# A nanobody meets a DUF7079 protein, side chain by side chain

Our starting design was a nanobody of 112 residues, seated across a helical patch and a neighbouring loop of its target, a DUF7079 domain-containing protein from a plant metagenome. Every structure and binding outcome here was computed by a model, not measured at the bench.

The target: MTPGRLKLWQALSTLFLDTEVGDDDFAYIARVIQETGYSVTDAQSILWGEVYPALVPNLLCVAGEWAGWSDEWLLAHLRVRGRKARRPWGFLAREMEKQWREVLGRLPPGYT

The starting nanobody: EVQLVESGGGLVQAGGSLRLSCVASGITLEDNLLAWYRQPPGNERDWVATIYQGVTFYADSVKGRFTVSRDNAKNTLYLQMNSLEPEDTATYYCWDHDNRIWGQGTLVTVSS

Backbone model:
Amino acid sequence: MTPGRLKLWQALSTLFLDTEVGDDDFAYIARVIQETGYSVTDAQSILWGEVYPALVPNLLCVAGEWAGWSDEWLLAHLRVRGRKARRPWGFLAREMEKQWREVLGRLPPGYT
Amino acid sequence: EVQLVESGGGLVQAGGSLRLSCVASGITLEDNLLAWYRQPPGNERDWVATIYQGVTFYADSVKGRFTVSRDNAKNTLYLQMNSLEPEDTATYYCWDHDNRIWGQGTLVTVSS
């Protein structure tokens, strides 16, 4: 487990808060991707394989988390994967993909 | 038509074990993001465990006591529940994220 991965987990987790997610959040996430040095491919695999399966339950809650998760909580509940993961099928994943595209749009041109 | 049917619930003494089953029809579960939720009496439905592409995730309250797994040949999702406590009393539901479908639920009652 590296400090950069934990920072990326924290940034990506904001997409799952029970609040409105907007421009400031997308820019923040894009900034963290750049600061940590993850490629788009690796950050995307971390989103779909490590963050999404652990946090999508919060999108289903009536009164879900809106203040965020502690570092300790993320370390206890998320799992580092050895293999790349595909995006899940279905409506919820397609909606999250739209938000992910917003994050990608805030990366510098040519960032890979 | 996709249908999920839970079974294996019942009355058990504290410290005991149960294995819940969720049999799917009309779709294969192999690649789907699958989860167990539970609804304690008078409370909201809470996330319990998720399995996705070989990786499992657990709520704090069940970590170390519950194990989610699946048998692709039987198209069945399982929840092995060990060291049960009265606080585990709930109706347990399986959920297929990709198809956005819930089972009907199976009642687990843990007596002290």

We number residues sequentially along each chain, not by an antibody scheme. On the helical side, the binder's Leu33, Tyr52 and Phe57 gathered around the target's Pro53, while its framework reached target Pro57, Ala76 and His77. Along the loop, the binder's Tyr52, Gln53 and Asp98 hydrogen-bonded to the target backbone at Arg86 or Trp89. In CDR3, Trp95 and His97 bridged the two regions.

Each variant was built on the best design so far, the current lead, and compared with it. Replacements were carried forward only when a variant took the lead.

## 1. D98Q

We begin in CDR3, where Asp98 became glutamine. The aspartate had rested against the target's Trp89 and hydrogen-bonded to its backbone.

Predicted binding was greatly reduced, and the model could no longer place the nanobody with confidence. A short carboxylate probably suited this stretch of backbone better than a longer, neutral amide.

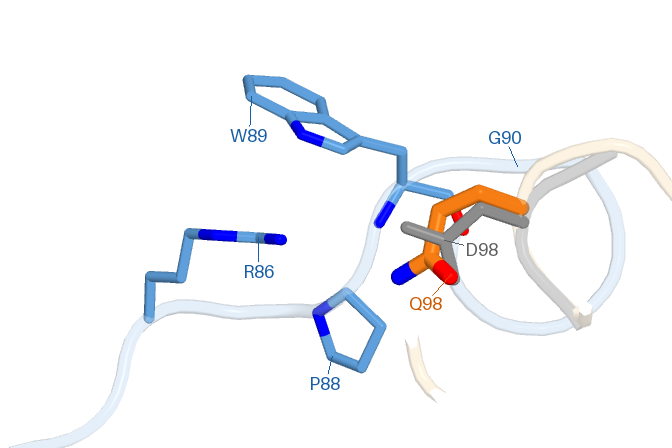
D98Q is laid onto the earlier design's pose, with the old side chain in gray, the new one in orange, and target Arg86, Pro88, Trp89 and Gly90 in blue. Each close-up shows one of several predicted models, with close polar atoms joined by dashes; the discussion ignores those that don't recur across predictions.

## 2. Y52W

In CDR2, the binder's Tyr52 lay against target Pro53 and Pro88 and hydrogen-bonded to the backbone of Arg86. This variant put tryptophan there.

It outperformed the starting design in silico and became the current lead. Trp52 gave up that hydrogen bond but kept both prolines and also reached target Arg81, Ala85 and Arg86. Elsewhere, binder Leu33 met target Val56, and binder Tyr37 gained packing and a hydrogen bond with target Pro57. The broader ring plausibly filled the space between helix and loop more completely.

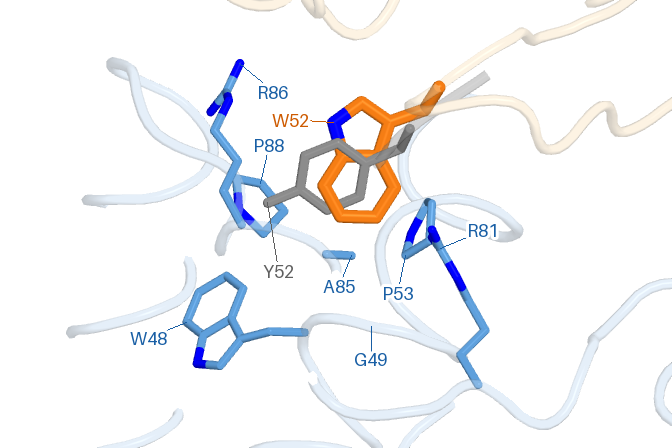
Y52W is shown among target residues including Pro53, Arg81, Ala85, Arg86 and Pro88.

## 3. N32W

Asn32, in CDR1, only grazed the target's Arg86. It too was exchanged for tryptophan.

The variant ranked worse. The new ring found target Trp89, but binder Tyr37 lost its hold on target Pro57. Making room for bulk at one edge may have shifted the nanobody at another, so an added contact need not be a net gain.

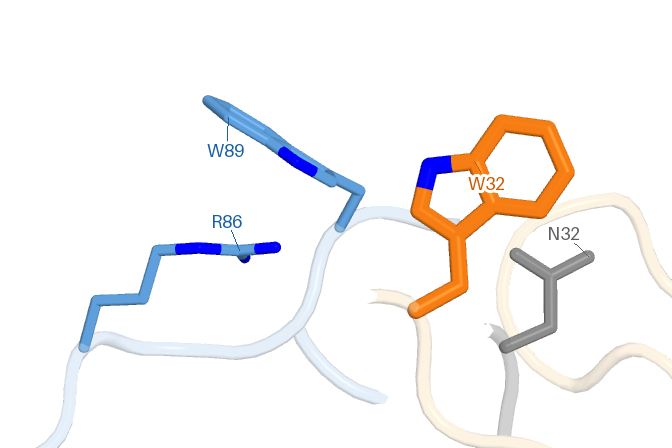
N32W appears with target Arg86 and Trp89.

## 4. Q53L

Next, leucine replaced Gln53 of CDR2, which had touched target Ala85 and hydrogen-bonded to the backbone of Arg86.

Predicted affinity fell. Leu53 merely brushed target Arg81 and Arg86, and its neighbour Trp52 lost contact with target Ala85. A leucine side chain cannot form hydrogen bonds, which likely made it a poorer partner for this exposed backbone.

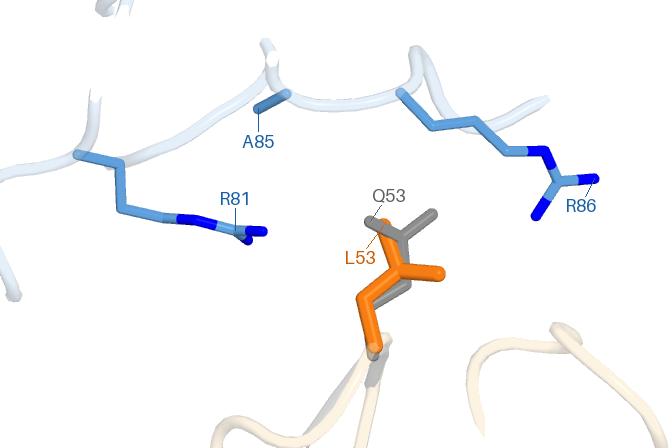
Q53L is seen beside target Arg81, Ala85 and Arg86.

## 5. F57M

Phe57, also in CDR2, covered Pro53 and Ala54 on the target's helix. Here it became methionine.

This variant ranked far worse, with no dependable binding arrangement. Aromatic rings stack well on proline, and a flexible chain, although hydrophobic, presumably could not supply the same flat face.

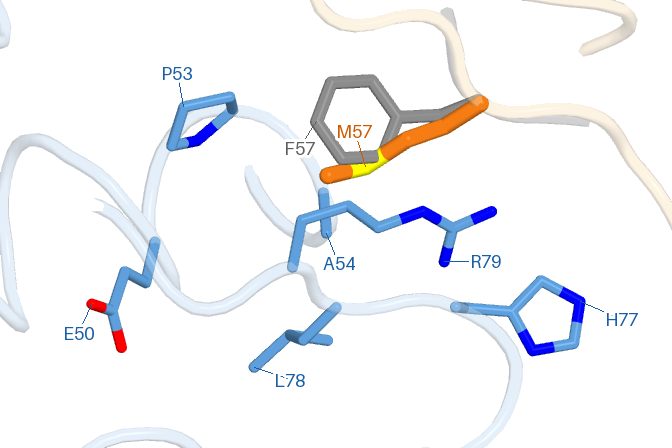
F57M is shown with target residues including Pro53, Ala54, His77 and Arg79.

## 6. L33A + F57Y

Two replacements came together here. Leu33 of CDR1, touching target Pro53 and Val56, became alanine, while binder Phe57, over target Pro53 and Ala54, became tyrosine.

The pair underperformed badly in silico, leaving the nanobody's position uncertain. Alanine may have opened a gap beside the proline, or tyrosine's hydroxyl may have been hard to accommodate. We cannot separate the two effects.

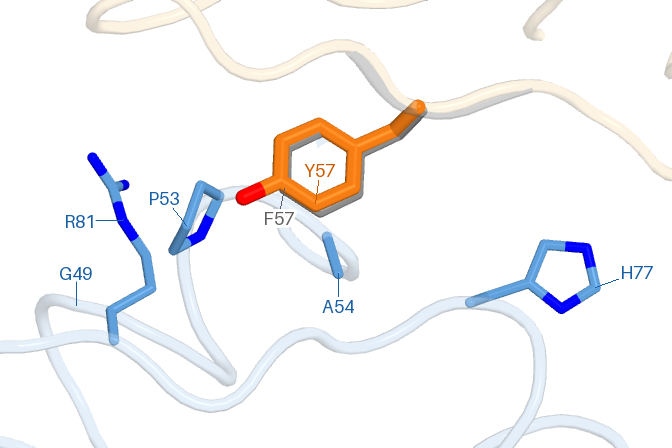
F57Y is laid onto the earlier design's pose near target Gly49, Pro53, Ala54, His77 and Arg81.

## 7. F57L

The binder's Phe57, with its contacts to target Pro53 and Ala54, was next changed to leucine.

By the model, this variant was far less likely to bind, and no convincing complex emerged. Taken with methionine, this suggested that the site needed the size and shape of the ring as well as its hydrophobicity.

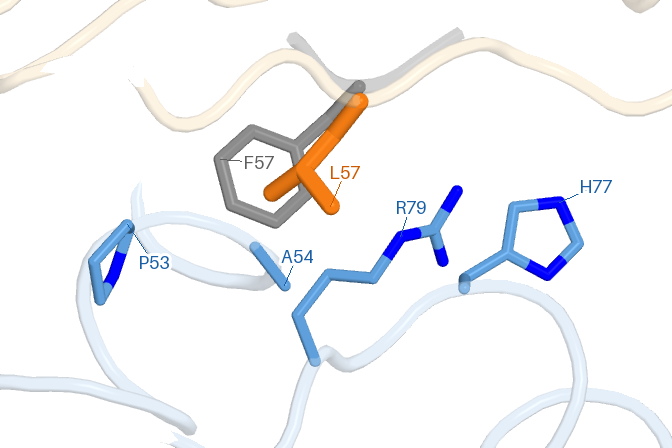
F57L appears alongside target Pro53, Ala54, His77 and Arg79.

## 8. T50I

Thr50 of CDR2 made only glancing contact with target Pro53 and Pro57. Isoleucine took its place.

Predicted affinity fell steeply, and the model found no pose it could trust. Such faint contacts do not explain so large a loss. Perhaps the larger side chain crowded its neighbours, or the hydroxyl had mattered within the nanobody itself.

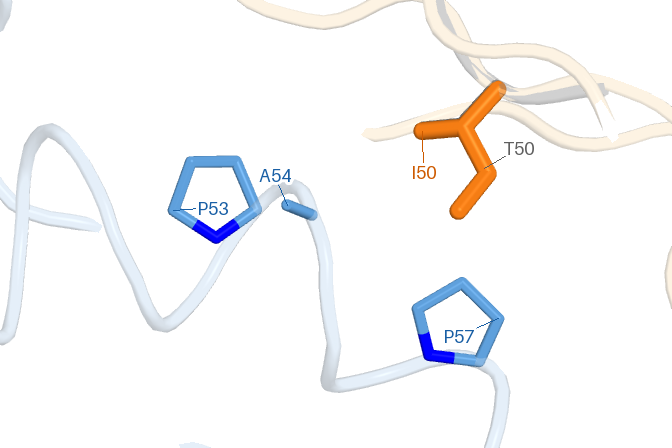
T50I is overlaid on the earlier design's pose with target Pro53, Ala54 and Pro57.

## 9. D31P + W52Y

Asp31 of CDR1, which held target Arg86 through a salt bridge and a hydrogen bond from its own backbone, became proline. Alongside it, binder Trp52, spanning target Pro53 and the loop from Arg81 to Pro88, returned to tyrosine.

Predicted binding was reduced. Pro31 made no lasting contact, and Tyr52 resumed its narrower footprint and its old hydrogen bond. Given the second variant, the reversal probably contributed. Proline, lacking both a charge and a backbone NH, may have added to the cost.

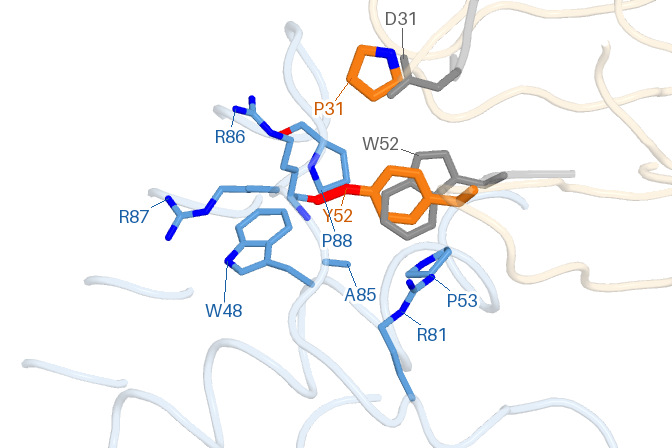
D31P + W52Y is shown with target residues including Pro53, Arg81, Arg86 and Pro88.

## 10. D31L

This time binder Asp31 changed alone, to leucine. Its partner, through both charge and backbone, had been the target's Arg86.

The variant underperformed the current lead in silico. Leu31 kept the backbone hydrogen bond but lost the salt bridge, suggesting that a negative charge was useful beside that arginine.

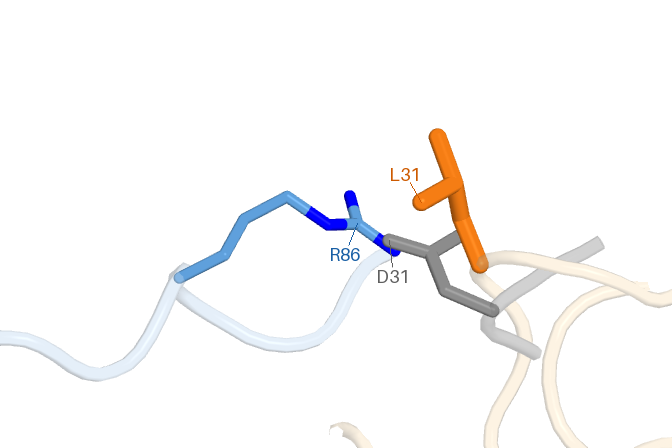
D31L is drawn next to target Arg86.

## 11. L33Y

The binder's Leu33, nestled against target Pro53 and Val56, was replaced by tyrosine.

The result ranked far worse and could not be positioned reliably. A long, rigid ring with a polar tip was probably a poor fit for a nonpolar space that accommodated leucine.

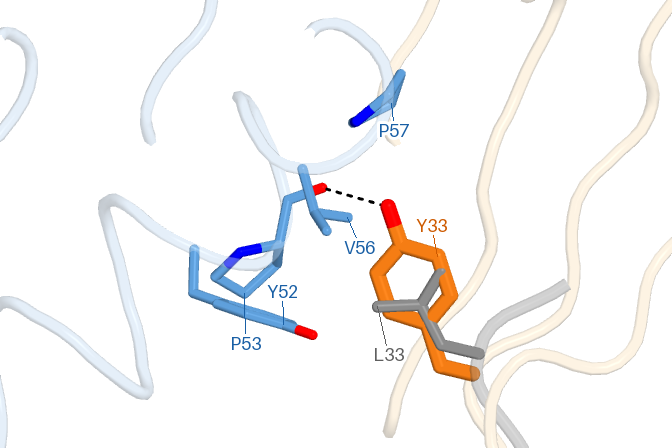
L33Y appears with target Tyr52, Pro53, Val56 and Pro57.

## 12. H97S

Back in CDR3, His97 hydrogen-bonded to the target's Tyr52 and pressed against that residue, Val56 and Leu92. It became serine.

Predicted binding was sharply reduced, and the model settled on no clear pose. Serine can form hydrogen bonds, but it was likely too short to reach the tyrosine or fill the space left by the ring.

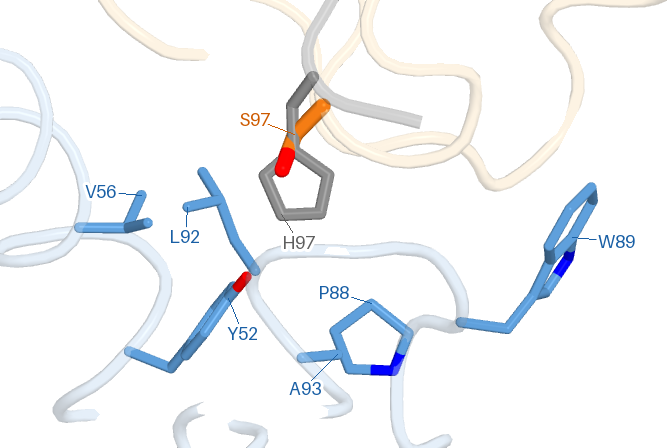
H97S is shown among target residues including Tyr52, Val56 and Leu92.

## 13. Q53N

Asparagine now replaced binder Gln53, the residue lying against target Ala85 and bonded to the Arg86 backbone.

The model judged this variant much less likely to bind and gave it no secure placement. The amide remained, on a chain one carbon shorter, so reach appeared to matter as well as polarity.

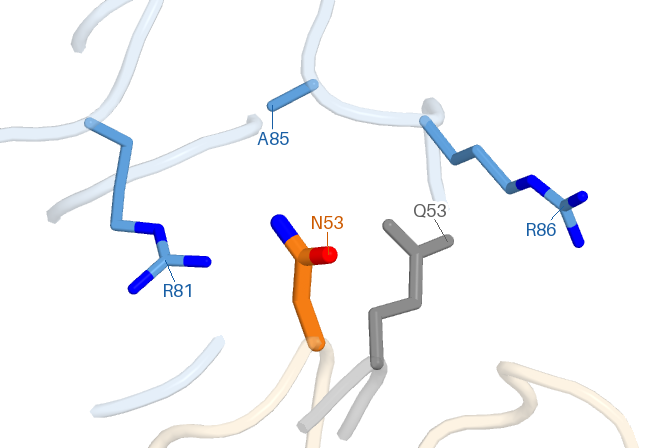
Q53N is drawn with target Arg81, Ala85 and Arg86.

## 14. R100W

Arg100 of CDR3 leaned on the target's Phe91. This variant carried tryptophan instead.

Predicted affinity rose, and the current lead now held Y52W + R100W. Trp100 left Phe91 for target Leu60 and Leu92, the pair that binder Trp95 had contacted at the start. A large, uncharged ring plausibly suited this hydrophobic patch better than arginine did.

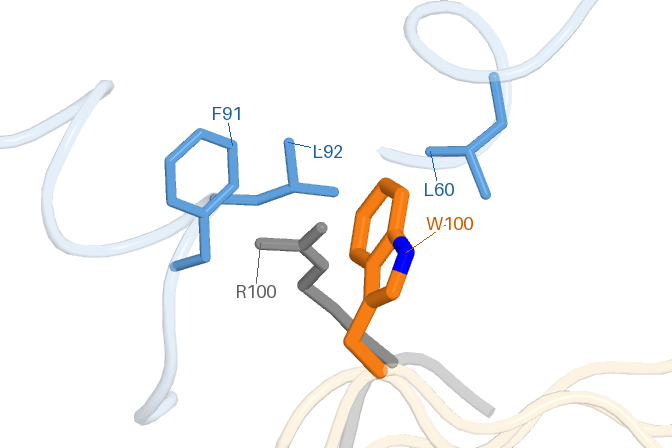
R100W is seen with target Leu60, Phe91 and Leu92.

## 15. Q53K

In the current lead, binder Gln53 touched target Ala85 and used its own backbone to hydrogen-bond with target Arg81. It was changed to lysine.

This variant underperformed by a wide margin in silico, with no trustworthy pose. A positive charge near the target's Arg81 and Arg86 may have been repelled, in addition to the loss of glutamine's amide.

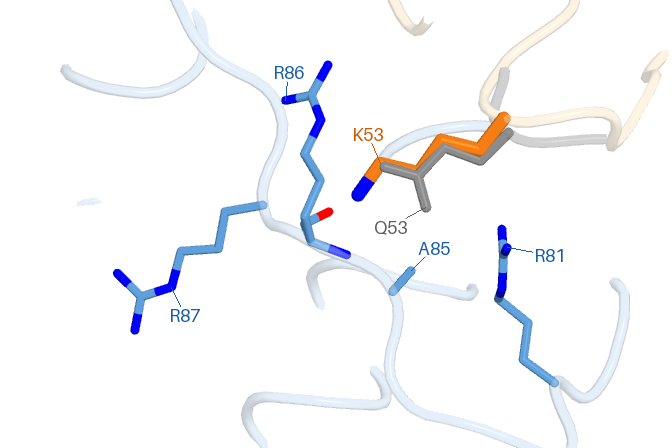
Q53K is laid onto the earlier design's pose beside target Arg81, Ala85, Arg86 and Arg87.

## 16. V55S + Y58F

In CDR2, Val55, which rested on target Arg79, became serine. Tyr58, which only skimmed target His77, became phenylalanine.

Predicted binding was greatly improved, and both replacements were kept. Yet Ser55 hardly met target Arg81, and Phe58 still only skimmed His77. The gains lay elsewhere: binder Trp52 hydrogen-bonded to the backbone of target Trp48, binder Asp60 settled against target His77, and binder His97 reached target Pro88. Meanwhile, binder Leu33 and Glu44 parted from target Val56 and Val62 respectively, and binder Tyr37 lost its hydrogen bond to target Pro57.

The new residues' own contacts do not explain the result. The nanobody may have reseated itself slightly, and neither replacement can be credited alone.

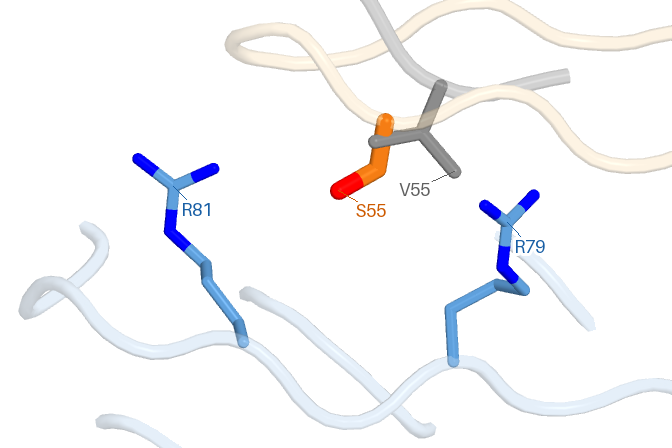
V55S is shown near target Arg79 and Arg81.

## The resulting design and what the target wants

The best design overall carried Y52W + V55S + Y58F + R100W. It ranked far better than the start, with a confidently predicted interface.

Its sequence: EVQLVESGGGLVQAGGSLRLSCVASGITLEDNLLAWYRQPPGNERDWVATIWQGSTFFADSVKGRFTVSRDNAKNTLYLQMNSLEPEDTATYYCWDHDNWIWGQGTLVTVSS

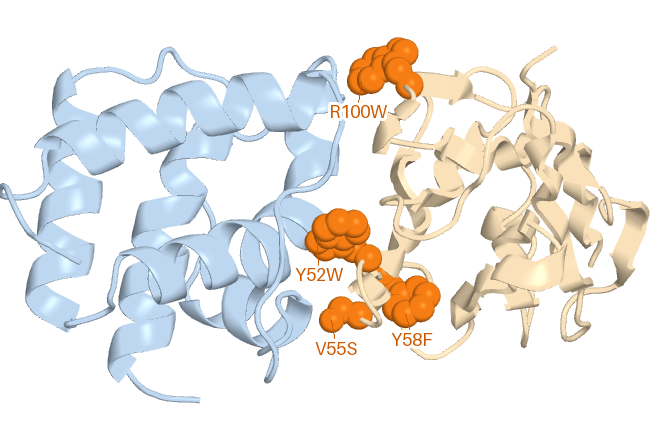
The whole final complex shows the target in pale blue and the binder in pale orange, with side chains that differ from the start as orange spheres.

So what should we take away? Around the target's Pro53, the predictions favored closely fitted hydrophobic side chains on the binder: leucine at 33, phenylalanine at 57, and tryptophan at 52, reaching across to the loop. Over target Leu60 and Leu92, they favored binder Trp100 beside Trp95, although the latter was never varied.

Along the target's arginine-rich loop, they favored polar groups of suitable length and charge: binder Asp31 and Gln53 near target Arg86, and binder Asp98 at the backbone of target Trp89. Between helix and loop, binder His97 supplied both a ring and a hydrogen bond to target Tyr52. At the rim, binder Ser55 and Phe58 were favored as a pair, while the framework contacts from Tyr37, Trp47, Asp60 and Lys63 went untested.

The predictions argued against extra bulk at binder positions 32, 33 and 50, against losing the rings at 57 and 97 or the acids at 31 and 98, and against a shorter, nonpolar or positive side chain at 53. They favored broad rings where a nonpolar surface had room for them, with the polar contacts to the loop preserved.